# Side-chain variants of a minibinder against nucleoside 2-deoxyribosyltransferase

The surface of nucleoside 2-deoxyribosyltransferase covered by the binder comprised the faces of two helices, adjoining strands and loops, and the amino terminus. Nonpolar side chains lay there among charged and polar ones. An 81-residue minibinder was modelled across this surface, meeting it with two helices, here called helix 1 and helix 2.

Target sequence: MLAYNVYLAGPDVFLNNAIEHGEKLKTLCLKHGLIGHFPLDNKISLSPNKKHSNALSIYNSNTKLIDMCDGLIANIEPFRGVSADPGTAFEIGYAVAKNKLVALYTSDKSFYRHRVENSRYQGDKWNVEDFDMVDNLMLLAATDNIVYESFEKAIKELAKRFIEL

Starting binder sequence: SDDPNETPAQKAARLAYEDGVLVMKLILVQKDLAHYQRIRAGFPPGSEDDREYARFVRRLQVWIAQTKQALREVRAAQAAL

All structures and binding outcomes described here came from computation, and none from experiment. Each variant carried one binder mutation and was compared with the current lead, the best design up to that point, beginning with the starting sequence.

## 1. Glu52Pro

Glu52Pro, in helix 2, ranked far lower than the starting design. The glutamate had formed a salt bridge with target Lys31, whereas the proline variant could not be placed reliably on the target. Proline removes the charge and lacks the backbone amide hydrogen used in helical hydrogen bonding, so either effect may have contributed.

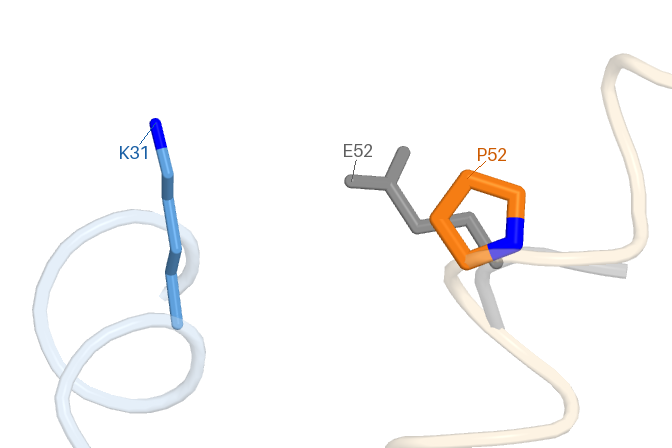
Glu52Pro beside target Lys31, with the old side chain in gray, the new one in orange and the target in blue. Only one of the repeated predictions is pictured each time, with dashes for its possible hydrogen bonds; some don't hold up in repeat predictions, and the text doesn't count them.

## 2. Gln66Met

Predicted affinity was essentially unchanged by Gln66Met in helix 2, and the mutation was not kept. Glutamine had rested against target Met1 and hydrogen-bonded to its backbone. Methionine preserved only the packing, suggesting that this hydrogen bond at the chain terminus contributed little.

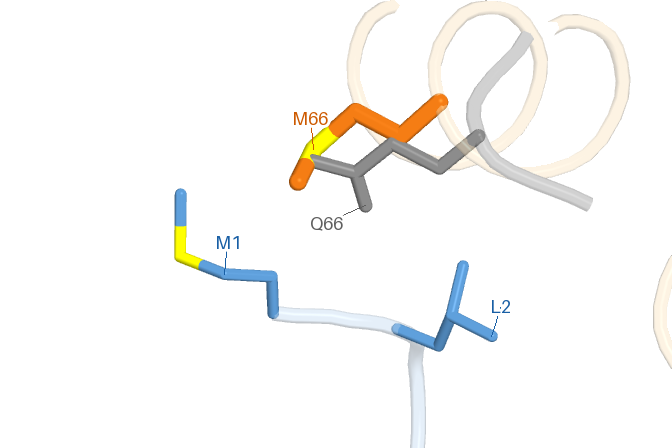
Gln66Met with target Met1 and Leu2.

## 3. Trp63Arg

With Trp63Arg in helix 2, the modelled interface deteriorated sharply. Tryptophan had lain against target Ala3, Leu30, Gly33 and Ile35, and no dependable bound arrangement emerged with arginine. A long, positively charged side chain was probably ill suited to this largely nonpolar patch, where it would shed water with little compensation.

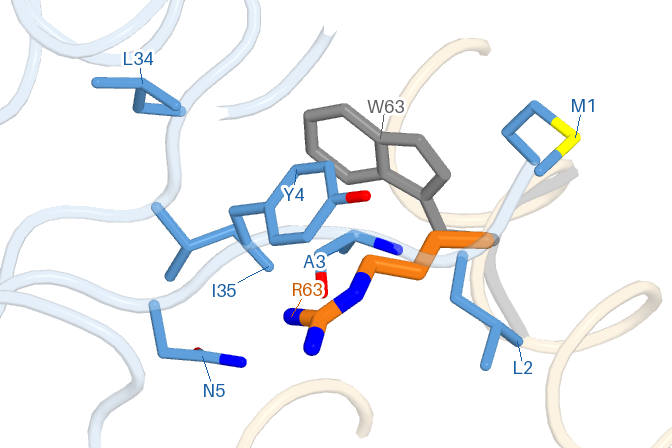
Trp63Arg, superimposed on the earlier design's pose, with target Met1 through Asn5, Leu34 and Ile35.

## 4. Phe56Lys

Phe56Lys, also in helix 2, was predicted to diminish binding greatly. The phenyl ring had covered Thr27, Leu30 and Lys31 on one target helix, but the lysine variant had no well-defined position on the target. Loss of the broad nonpolar face was a likely cause, perhaps compounded by a positive charge near target Lys31.

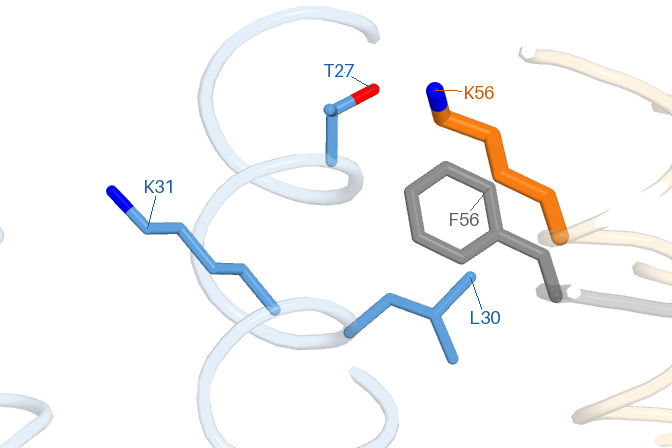
Phe56Lys with target Thr27, Leu30 and Lys31.

## 5. Phe56Asp

Computed binding went down steeply with Phe56Asp. Aspartate might in principle have paired with target Lys31, yet the complex could not be modelled with confidence. Since both charges fared badly here, the simplest inference was that position 56 needed a nonpolar surface against target Leu30 and the hydrocarbon portions of its neighbours.

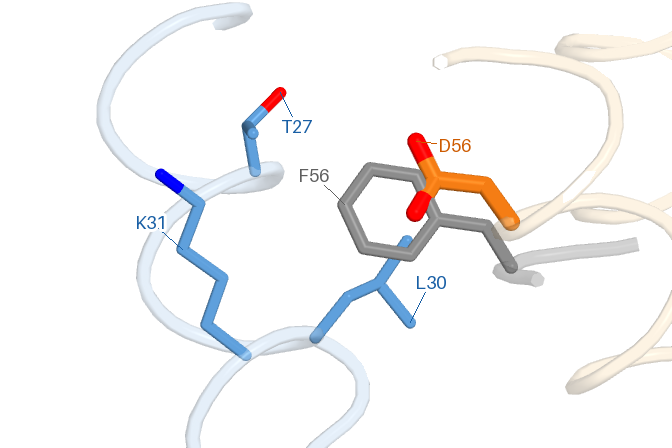
Phe56Asp with target Thr27, Leu30 and Lys31.

## 6. Leu28Ile

Leu28Ile, in helix 1, ranked level with the starting design and was set aside. Leucine had contacted target His37 and Met68, while isoleucine, which branches nearer the backbone, only grazed His37. Elsewhere, binder Tyr36 gained a hydrogen bond to target Thr27 and binder Arg59 met target Gly33, possibly offsetting the reduced packing.

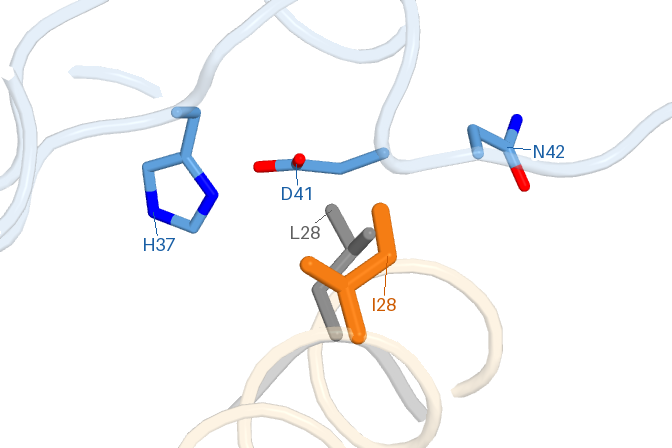
Leu28Ile with target His37, Asp41 and Asn42, the old binder being superimposed on the new pose.

## 7. Tyr36Ser

Predicted affinity was much lower for Tyr36Ser in helix 1. The tyrosine had leaned on target Leu30, and with serine the binder's placement became uncertain. Serine retains a hydroxyl but is far shorter and less favourable in a helix, so the ring's reach and packing probably mattered.

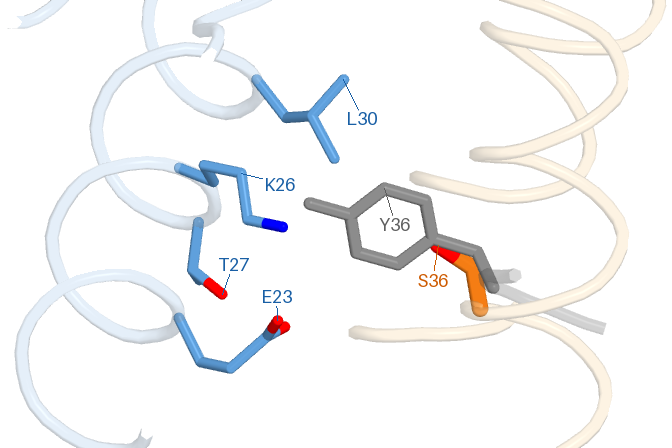
Tyr36Ser with target Glu23, Lys26, Thr27 and Leu30.

## 8. Glu52Tyr

Glu52Tyr caused the modelled interface to deteriorate severely, leaving the starting design as the current lead. Neutral tyrosine could not reproduce the salt bridge to target Lys31, and no trustworthy complex was obtained. Because tyrosine fits a helix far more readily than proline, loss of the charge pair offered a plausible common explanation for both variants in this background.

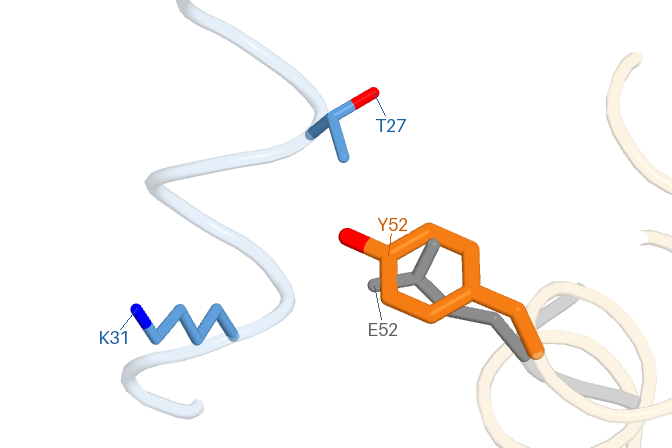
Glu52Tyr with target Thr27 and Lys31.

## 9. Arg59Ile

Arg59Ile, in helix 2, was predicted to boost binding greatly, and this variant became the current lead. Arginine had made no persistent target contact, whereas isoleucine settled against target Leu30 and Ile35. A compact hydrocarbon side chain presumably suited this nonpolar patch between helix and strand better than a flexible, charged one.

Contacts also changed farther away. Binder Met24 gained packing with target Asn42 and Lys64, and binder Lys25 exchanged its salt bridge with target Asp70 for a hydrogen bond to the backbone of target Met68. Binder Leu28 lost its contact with target His37. The salt bridge between binder Glu52 and target Lys31 also disappeared, so it was apparently dispensable in this arrangement.

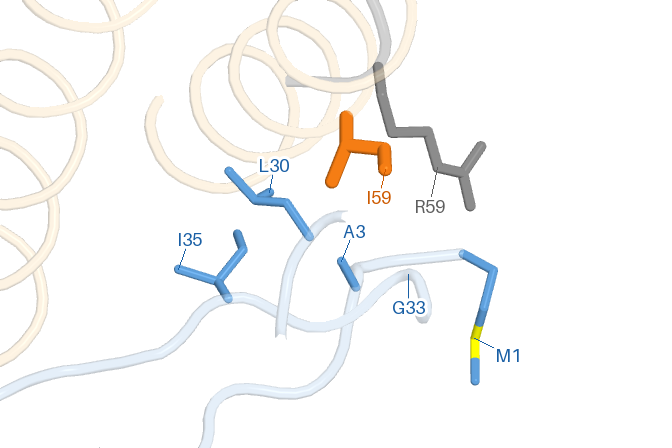
Arg59Ile with target Met1, Ala3, Leu30, Gly33 and Ile35.

## 10. Gly20Ser

Adding Gly20Ser to helix 1 left computed binding about where it was, and the current lead stood. Glycine had no lasting contact with the target, and serine merely brushed target Lys64. So marginal an encounter probably buried too little surface to matter.

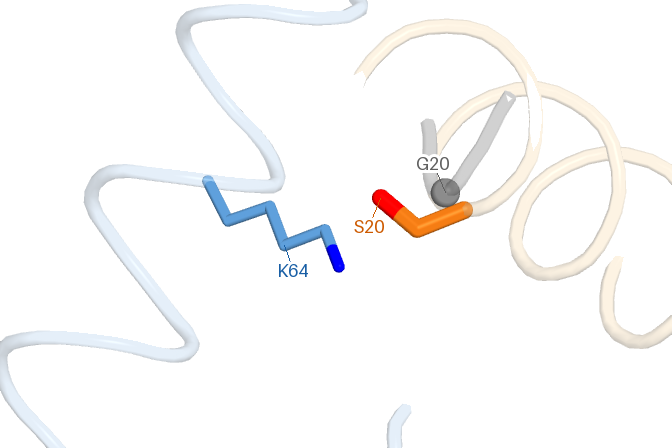
Gly20Ser with target Lys64.

## 11. Asp32Asn

The helix 1 variant Asp32Asn ranked far below the current lead. Aspartate had formed a salt bridge with target Lys26, although it also lay near the like charge of target Asp41. Asparagine made only glancing contact with target Ile35 and His37, and the binder shifted.

The salt bridges of binder Lys25 and Glu52 returned, as did the contact between binder Leu28 and target His37. However, binder Val21 parted from target Met68, and binder Met24 from target Asn42 and Lys64. As aspartate and asparagine are similar in size, the charge at position 32 appeared to help hold the more favourable arrangement.

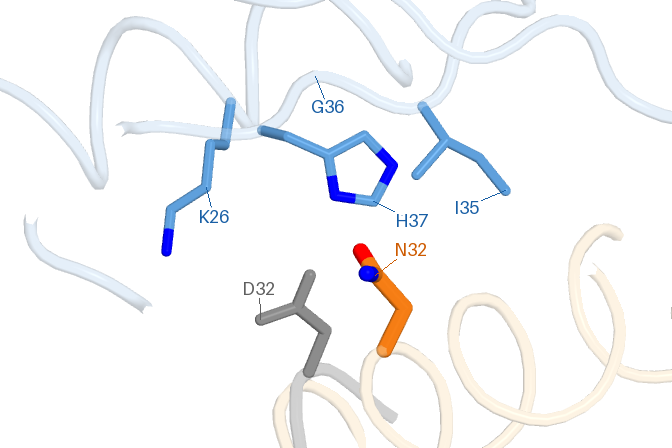
Asp32Asn with target Lys26, Ile35, Gly36 and His37.

## 12. Met24Trp

Met24Trp, in helix 1, made no appreciable difference to predicted affinity and was not retained. Tryptophan met the same target residues as methionine: Asn42, Lys64, Leu65 and Met68. Packing was lost between binder Val21 and target Met68 and between binder Leu28 and target Asp41, while binder Lys31 no longer lay near the like-charged target Lys43. These effects may have roughly cancelled.

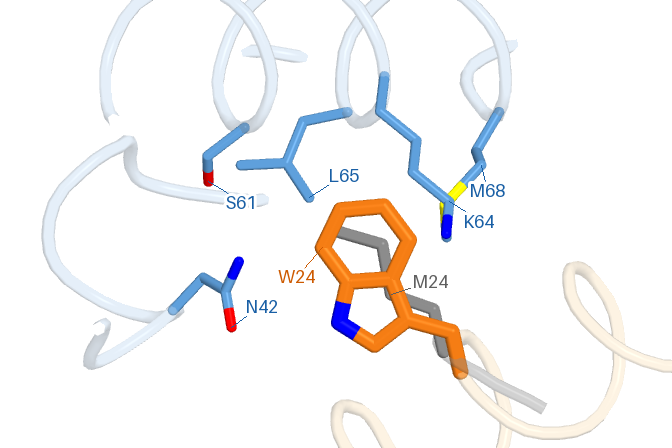
Met24Trp with target Asn42, Ser61, Lys64, Leu65 and Met68.

## 13. Trp63Ser

The modelled interface improved with Trp63Ser, making Arg59Ile/Trp63Ser the current lead. In the preceding lead, tryptophan had contacted target Leu2, Ala3, Asn5 and Ile35 and hydrogen-bonded to the Ala3 backbone. Serine instead formed a hydrogen bond with Asn5 on a target strand.

New packing joined binder Tyr17 to target Asp67, binder Ile59 to target Gly33, and binder Val62 to target Met1. Binder Lys25 lost its hydrogen bond to the target Met68 backbone, and binder Leu28 its contact with target Asn42. A small, neutral residue may have let its neighbours settle closer, as bulky, charged arginine would not. Arginine had been tested before Ile59 was present, however, which limited that comparison.

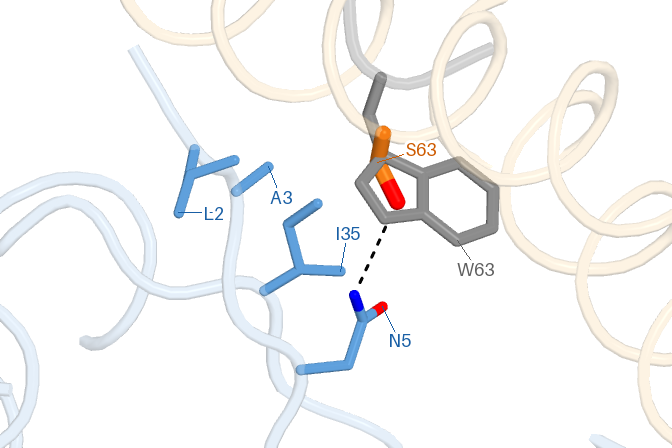
Trp63Ser with target Leu2, Ala3, Asn5 and Ile35.

## 14. Gly20Met

Gly20Met ranked alongside the current lead and was not carried forward. Methionine turned glycine's faint contact with target Lys64 into fuller packing, and binder Lys25 gained contact with target Asn5. Together with the serine result, this suggested a tolerant peripheral position where added contact brought little benefit.

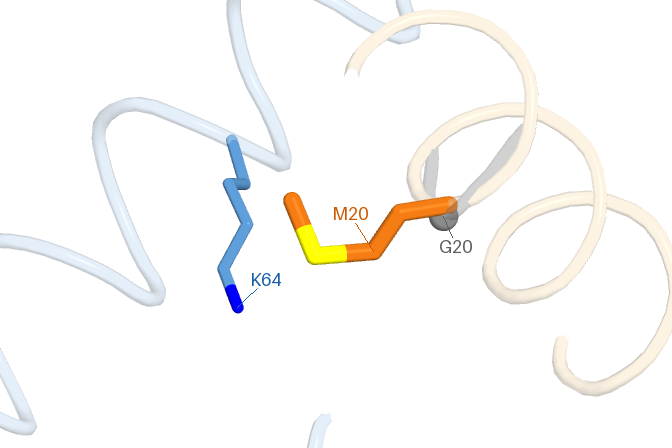
Gly20Met with target Lys64.

## 15. Gln66Phe

Computed binding held steady with Gln66Phe, so glutamine stayed. In the current lead it lay against target Leu2 and Ala3 and hydrogen-bonded to the Ala3 backbone. Phenylalanine kept only the contact with target Leu2, which binder Val62 no longer reached. As with methionine, nonpolar packing seemed an adequate substitute for glutamine's interactions near the target's terminus.

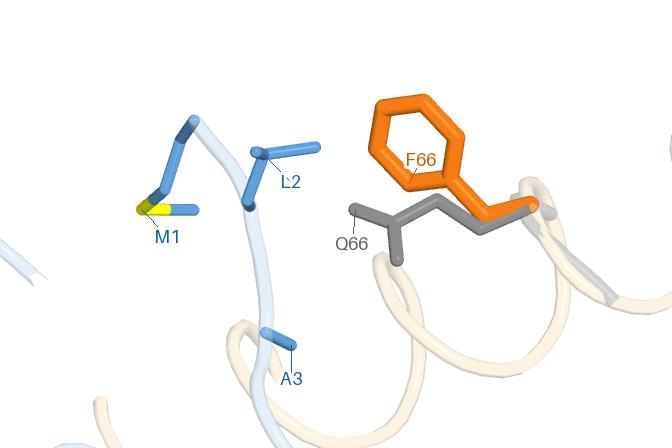
Gln66Phe with target Met1, Leu2 and Ala3.

## 16. Phe56Tyr

Phe56Tyr was predicted neither to boost nor to diminish binding appreciably, and the current lead was kept. Both rings rested on target Leu30 and Lys31. Set against the lysine and aspartate variants, this supported the inference that ring packing was the useful feature, with an added hydroxyl simply tolerated.

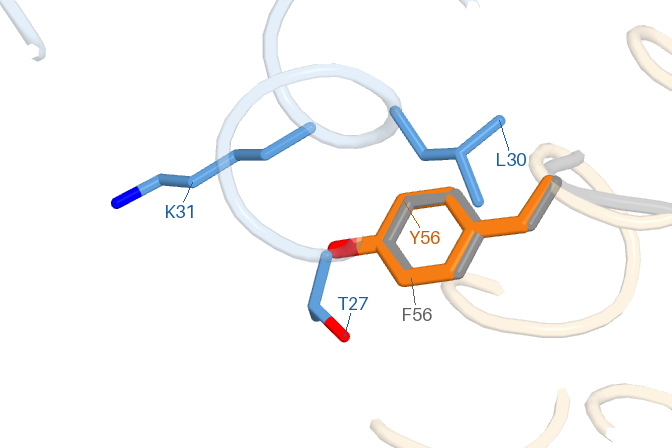
Phe56Tyr with target Thr27, Leu30 and Lys31.

## 17. Tyr53Thr

For Tyr53Thr, in helix 2, predicted affinity was about the same, and the mutation was dropped. Tyrosine had only skimmed target Thr27, and threonine made no consistent contact. Binder His35 lost its hydrogen bond and packing with target Glu23, and binder Tyr36 lost its hydrogen bond to the target Thr27 backbone. The contacts did not explain why these losses were tolerated.

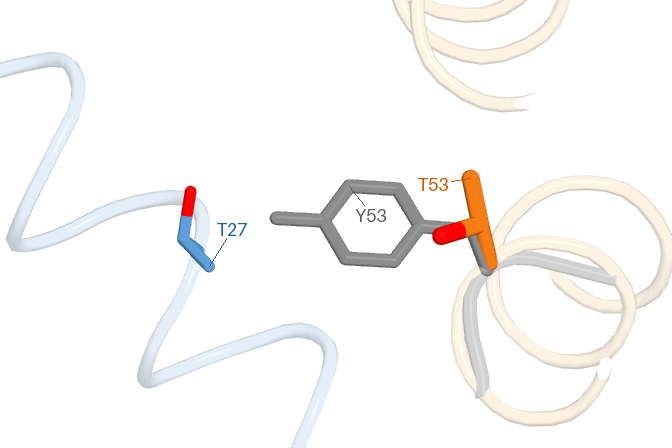
Tyr53Thr with target Thr27.

## 18. Ile39Val

Ile39Val, in helix 1, ranked on a par with the current lead and did not replace it. The shorter valine gave up isoleucine's slight contact with target Glu23, and binder His35 also lost its packing against that glutamate. Packing at this edge of the site therefore seemed to contribute little.

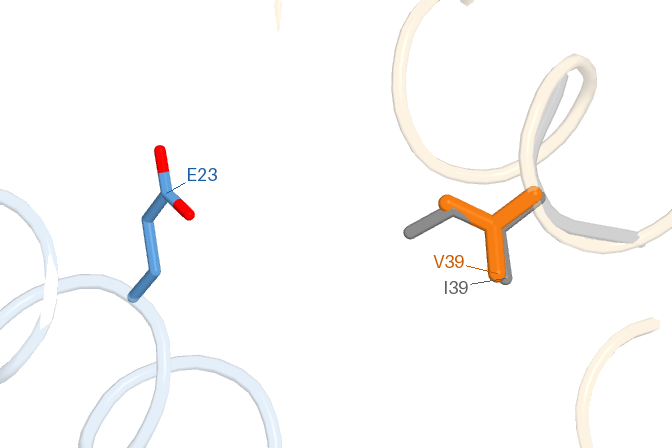
Ile39Val with target Glu23.

## The final design and what the predictions favoured

The best design overall was Arg59Ile/Trp63Ser, which ranked far higher than the start and had a confidently predicted interface.

Final binder sequence: SDDPNETPAQKAARLAYEDGVLVMKLILVQKDLAHYQRIRAGFPPGSEDDREYARFVRILQVSIAQTKQALREVRAAQAAL

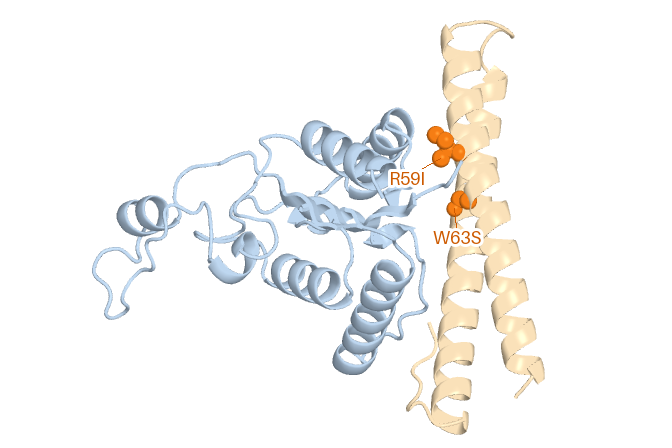
The whole final complex, with the target in pale blue, the binder in pale orange and the Arg59Ile/Trp63Ser side chains as orange spheres.

The predictions favoured nonpolar coverage of target Leu30 and Ile35, with a branched hydrophobic residue at binder position 59 and aromatic rings at 36 and 56. Binder Leu60 shared this patch but was not varied. On helix 1, binder Val21, Met24 and Leu28 covered a second patch around target Met68, where the hydrophobic replacements tried at 24 and 28 were tolerated without benefit.

Among polar positions, the models favoured a negative charge at binder position 32, facing target Lys26, and, with Ile59 present, a small hydrogen-bonding residue at 63, facing target Asn5. Glutamate remained the best-supported choice at binder position 52, although its salt bridge did not persist. Binder positions 20, 39, 53 and 66 were indifferent to the substitutions tried. The predictions argued against charged residues at 56, arginine at 59 or 63, shortening residue 36 to serine, neutralising residue 32, and proline or tyrosine at 52.